Shaping a minibinder against a bacterial DUF2442 domain-containing protein

The binder covers a patch of loops, strands and helices on its target, a bacterial DUF2442 domain-containing protein. At the center of the patch, a loop offers acidic side chains and exposed backbone, with nonpolar residues nearby.

Target sequence: MNPRVKSVVPNKDFTLTVTFTNGEIGVLDMKPYLEIGIFKELKNWSLFSTVKPFMGTVQWIHDQDLCPDTVYLESSKLNLSGLAKTPGV

Starting sequence of the 80-residue minibinder: SEKLRRFYIKLKERLLKHAPEGGGMSQTVKELAKIMKKDGLSFEDVVEMVEEIKKEHPKYESHFDYFLEQMEVELAEMNQ

All structures and binding outcomes here come from computed models of the complex, with nothing measured. Each trial makes one replacement in the working design, meaning the best binder so far.

Trial 1. Binder Gly22 sits in a loop and forms a backbone-to-backbone hydrogen bond with target Cys67. What consequence does Gly22Tyr have for predicted binding?

Result: Predicted binding becomes weaker, so glycine stays. The variant cannot be placed reliably on the target. An aromatic ring may be hard to accommodate where the backbones meet.

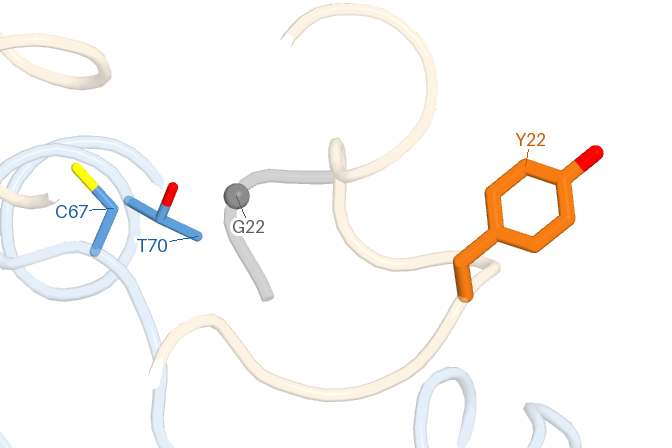
Gly22Tyr laid onto the earlier design's pose near target Cys67 and Thr70, with the old residue gray, the new one orange and target residues blue. In every panel, a dashed line is a polar contact in that particular model; the text counts only contacts that most of the models share.

Trial 2. Binder Ser26, in helix 2, hydrogen-bonds to target Gln59 and Asp65 and rests against Asp63, while its backbone also bonds to Asp65. Does Ser26Tyr weaken or strengthen the modelled association?

Result: It weakens it in the model, and serine stays. No dependable binding arrangement emerges. Tyrosine keeps a hydroxyl, but probably holds it too far out to reproduce serine's bonds.

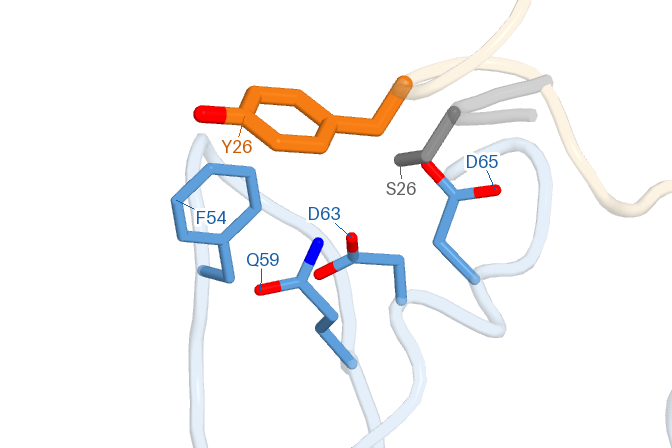
Ser26Tyr with target Phe54, Gln59, Asp63 and Asp65.

Trial 3. Ser26Arg puts a positive charge where the serine meets target Asp63 and Asp65. Is predicted binding preserved, improved, or reduced?

Result: Predicted binding is reduced, and the replacement is dropped. The binder's position becomes uncertain. Arginine often pairs with aspartate, but here its size may outweigh that attraction.

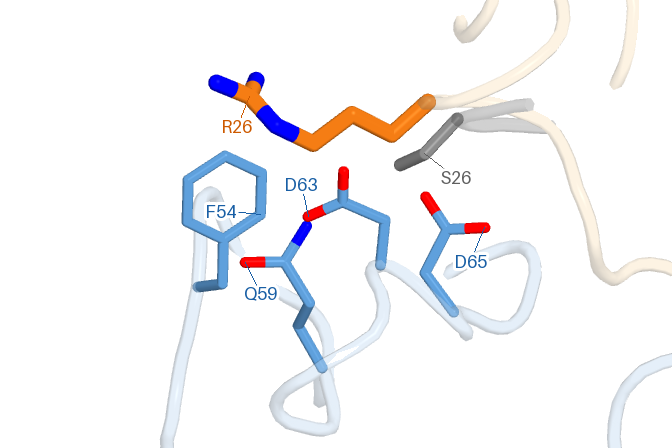
Ser26Arg beside target Phe54, Gln59, Asp63 and Asp65.

Trial 4. Ser26Phe puts a nonpolar ring in place of the hydroxyl that bonds to target Gln59 and Asp65. Is predicted binding worse or better?

Result: The prediction is worse, and serine remains. The model finds no convincing fit, plausibly because the ring crowds polar groups to which it cannot hydrogen-bond.

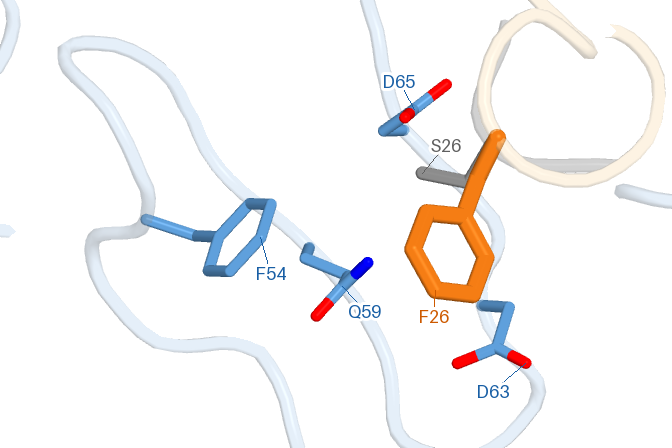
Ser26Phe with target Phe54, Gln59, Asp63 and Asp65.

Trial 5. Back in the binder's loop, Gly22 meets target Cys67 through backbone alone. If you tried Gly22Leu, adding a branched nonpolar side chain, what outcome would you anticipate?

Result: Essentially no change in predicted binding, so glycine stays. The bond to Cys67 no longer appears, and leucine only grazes target Phe39. These contacts do not explain why the loss is tolerated.

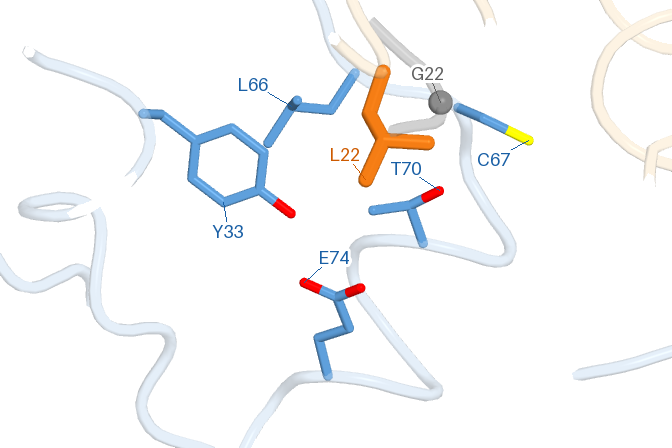
Gly22Leu with target Tyr33, Leu66, Cys67, Thr70 and Glu74.

Trial 6. Binder Met25, at the start of helix 2, hydrogen-bonds through its backbone to target Asp65. What does Met25Lys do to predicted binding?

Result: Binding is predicted to weaken, and methionine stays. The complex has no trustworthy geometry. Lysine could in principle make the same backbone bond, so its charged side chain may be unsettling the start of the helix.

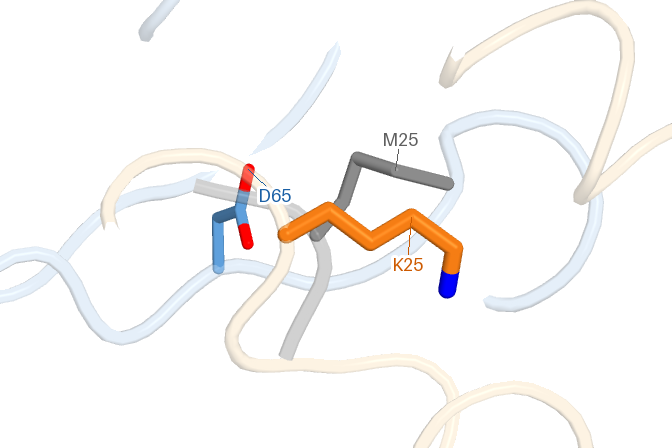
Met25Lys beside target Asp65.

Trial 7. Farther along helix 2, binder Lys30 forms a salt bridge with target Asp63. Is Lys30Asn expected to weaken or strengthen the association?

Result: It is expected to weaken it, so lysine is kept. The variant's placement is unresolved. Short, neutral asparagine cannot make a salt bridge, which suggests that charge, reach or both matter here.

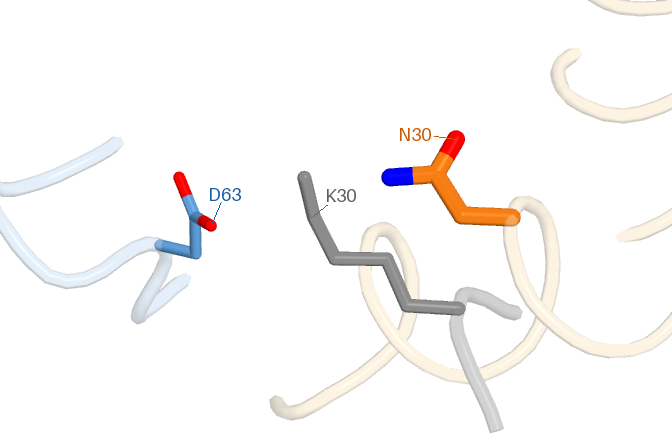
Lys30Asn beside target Asp63.

Trial 8. Binder Tyr66, in helix 4, lies against target Thr57, Asp65, Cys67 and Pro68 and hydrogen-bonds to Asp65. Is modelled binding preserved, improved, or reduced following Tyr66Arg?

Result: Modelled binding is reduced, and tyrosine stays. No reliable interface is found. Arginine is large and can donate hydrogen bonds, but its flexible chain probably cannot match the ring's fit.

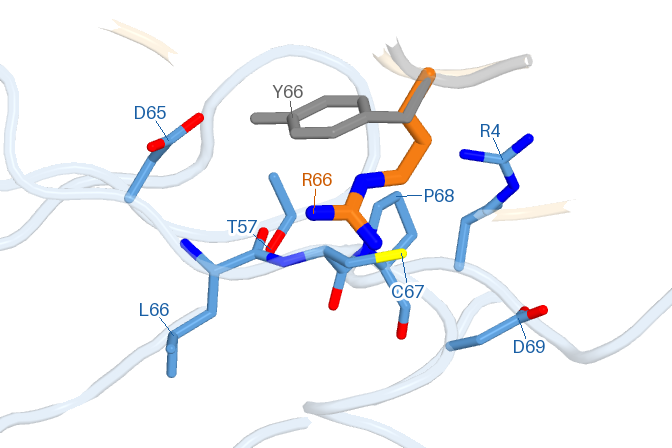
Tyr66Arg laid onto the earlier design's pose, with target residues including Arg4, Thr57, Asp65, Cys67 and Pro68.

Trial 9. Tyr66Ser keeps a hydroxyl but removes the ring that covers target Thr57, Cys67 and Pro68. Is predicted binding worse or better with this replacement?

Result: It is predicted to be worse, so the working design stands. The binder has no clear placement. Serine likely leaves a gap and falls short of target Asp65.

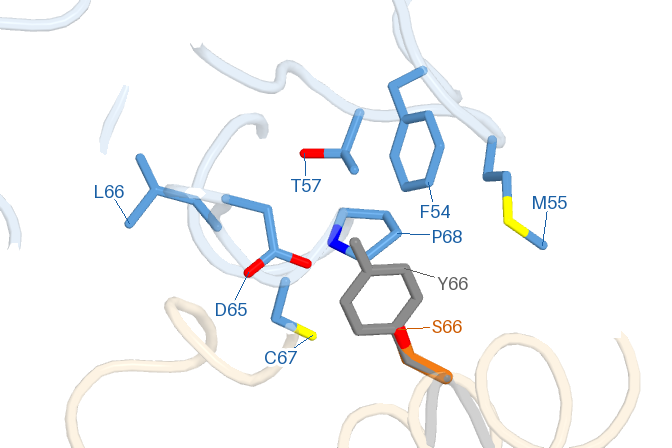
Tyr66Ser laid onto the earlier design's pose, with target residues including Thr57, Asp65, Cys67 and Pro68.

Trial 10. The backbone of binder Gly24, in the loop, hydrogen-bonds to that of target Asp65. What would you anticipate from Gly24Phe?

Result: A decline in predicted binding, and glycine is retained. The model cannot settle on a complex. The loop may need glycine's flexibility or small size to approach the target this closely.

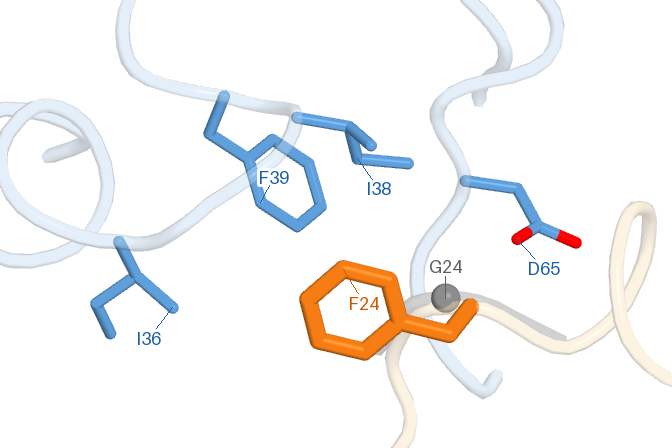
Gly24Phe with target Ile36, Ile38, Phe39 and Asp65.

Trial 11. Gly22Val places a branch right beside the binder backbone that bonds to target Cys67. What consequence does this have for predicted binding?

Result: Predicted binding is about the same, and glycine stays. The Cys67 bond is no longer seen, valine just brushes target Phe39, and binder Ser62 stops resting against target Asp69. Position 22 seems to accept aliphatic side chains more readily than tyrosine.

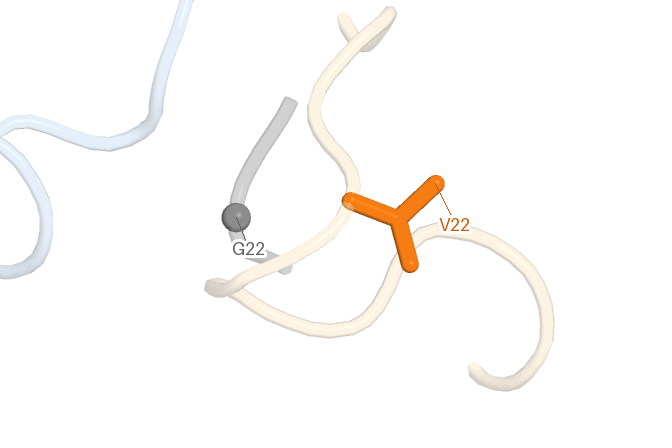
Gly22Val with the old binder laid onto the new pose and no target residue close enough to draw.

Trial 12. Met25His brings a polar ring to the binder residue whose backbone bonds to target Asp65. Does this variant weaken or strengthen the computed association?

Result: It does neither appreciably in the model, so methionine stays. Histidine keeps the backbone bond. That contact apparently does not require methionine, although lysine's result suggests the side chain still matters.

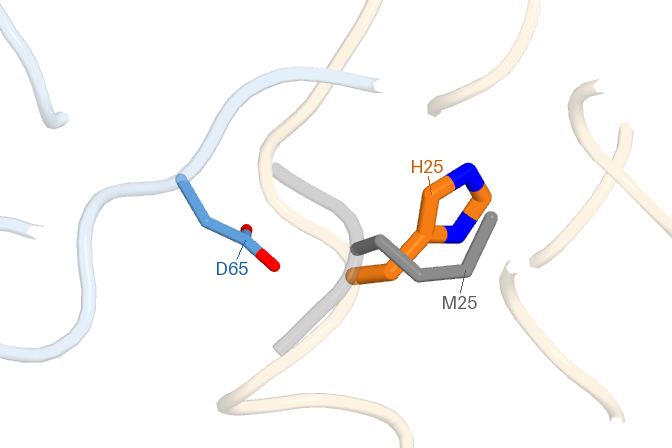
Met25His beside target Asp65.

Trial 13. Ser26Lys offers a flexible, positively charged chain where serine contacts target Gln59, Asp63 and Asp65. Is predicted binding preserved, improved, or reduced?

Result: Predicted binding is reduced, and serine is kept. Again no dependable arrangement emerges. Tyrosine, arginine, phenylalanine and lysine are all much larger than serine, so crowding and the loss of its short-range bonds are the likely shared causes.

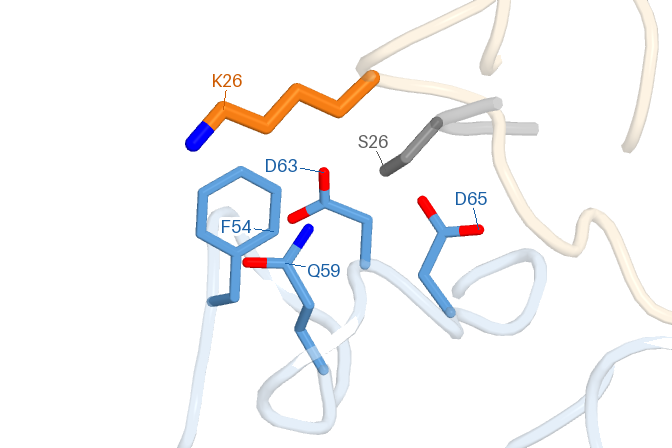
Ser26Lys with target Phe54, Gln59, Asp63 and Asp65.

Trial 14. Binder Glu21, at the end of helix 1, makes only glancing contact with target Tyr33 and Thr70. Is predicted binding worse or better with Glu21Gln, which keeps the shape but removes the charge?

Result: Predicted binding is better, and Glu21Gln joins the working design. Glutamine lightly brushes target Tyr33 and Ile36. Nearby, binder Met25 now packs against target Cys67, and binder Ser26 against target Asp65. Removing a negative charge may let this segment settle closer to the acidic surface.

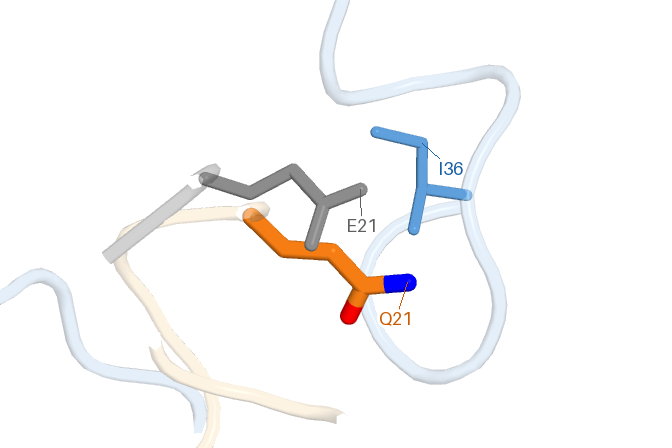
Glu21Gln beside target Ile36.

Trial 15. Binder Glu13, in helix 1, has no consistent contact with the target. If you tried Glu13Ser, what would you anticipate?

Result: A decline in predicted binding, so glutamate stays. Serine makes no lasting contact either, and binder Met25 loses its packing against target Cys67. The cause is probably indirect, perhaps serine's lower tendency to form a helix.

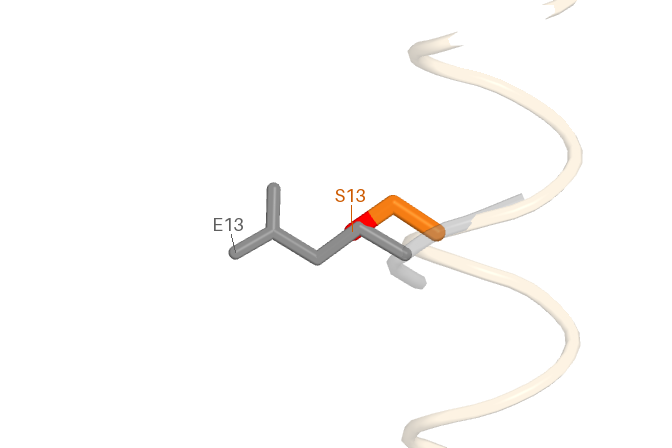
Glu13Ser, with no target residue near enough to draw.

Trial 16. In the working design, Gln70 of helix 4 lies against target Met55 and hydrogen-bonds to target Asp65. What consequence does Gln70Val have for predicted binding?

Result: Predicted binding becomes much stronger, and Gln70Val is carried forward. Valine gives up the hydrogen bond but keeps the contact with target Met55, which binder Val73 now joins. Binder Glu69 gains a salt bridge with target Arg4, and the backbone of binder Gly22 bonds to target Thr70. Meanwhile, binder Met25 loses its packing against target Cys67, and binder Gln27 its hydrogen bond to the backbone of target His62. A compact nonpolar side chain probably suits the methionine and lets helix 4 sit closer.

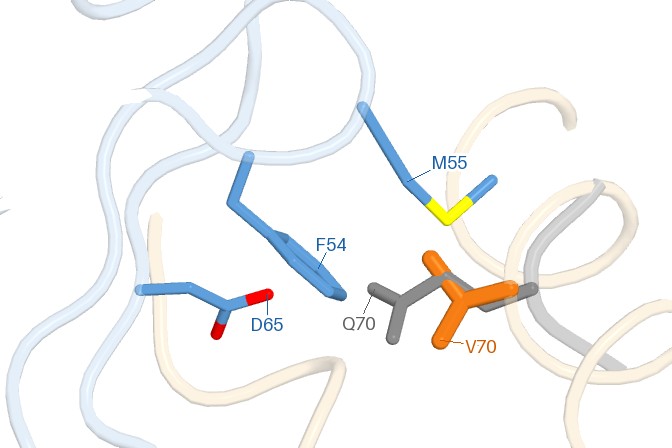
Gln70Val with target Phe54, Met55 and Asp65.

Trial 17. Binder His63, in helix 4, rests on target Cys67 and hydrogen-bonds to target Thr70. Does His63Gln weaken or strengthen the modelled association?

Result: It does neither to any clear degree in the model, and histidine stays. Glutamine keeps the packing without the hydrogen bond, suggesting that this bond contributes little.

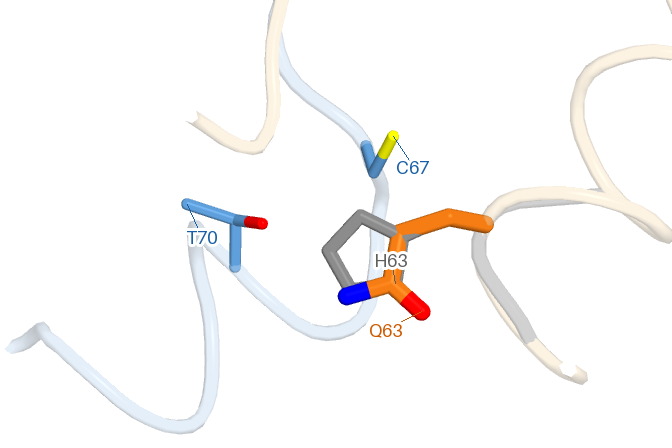
His63Gln with target Cys67 and Thr70.

The best design overall carries Glu21Gln and Gln70Val. It is predicted to bind far better than the starting design, and its interface is modelled with confidence.

Final sequence: SEKLRRFYIKLKERLLKHAPQGGGMSQTVKELAKIMKKDGLSFEDVVEMVEEIKKEHPKYESHFDYFLEVMEVELAEMNQ

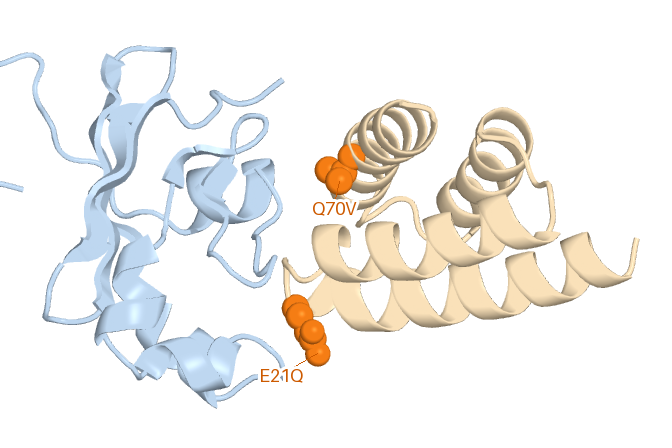
The whole final complex, with the target pale blue, the binder pale orange and the side chains from Glu21Gln and Gln70Val as orange spheres.

What does this target want from a binder? Along its acidic loop, the predictions favor small residues that allow close hydrogen bonding: binder Gly24 against the backbone of target Asp65, and binder Ser26 beside target Gln59 and Asp65. They also favor binder Lys30 for its salt bridge to target Asp63, and binder Tyr66 for covering target Thr57, Cys67 and Pro68 while bonding to Asp65.

Around that core, the predictions favor neutral glutamine over glutamate at binder position 21 and compact, nonpolar valine at 70. That valine shares target Met55 with binder Val73, while binder Glu69 pairs with target Arg4. The binder tolerates leucine or valine at 22, histidine at 25 and glutamine at 63, without predicted gain.

The predictions argue against large side chains at binder positions 24 and 26, tyrosine at 22, serine at 13, and giving up the lysine at 30 or the ring at 66. They also discourage adding positive charge at 25 or 26 simply because the target is acidic there, since a side chain has to fit before its charge can help.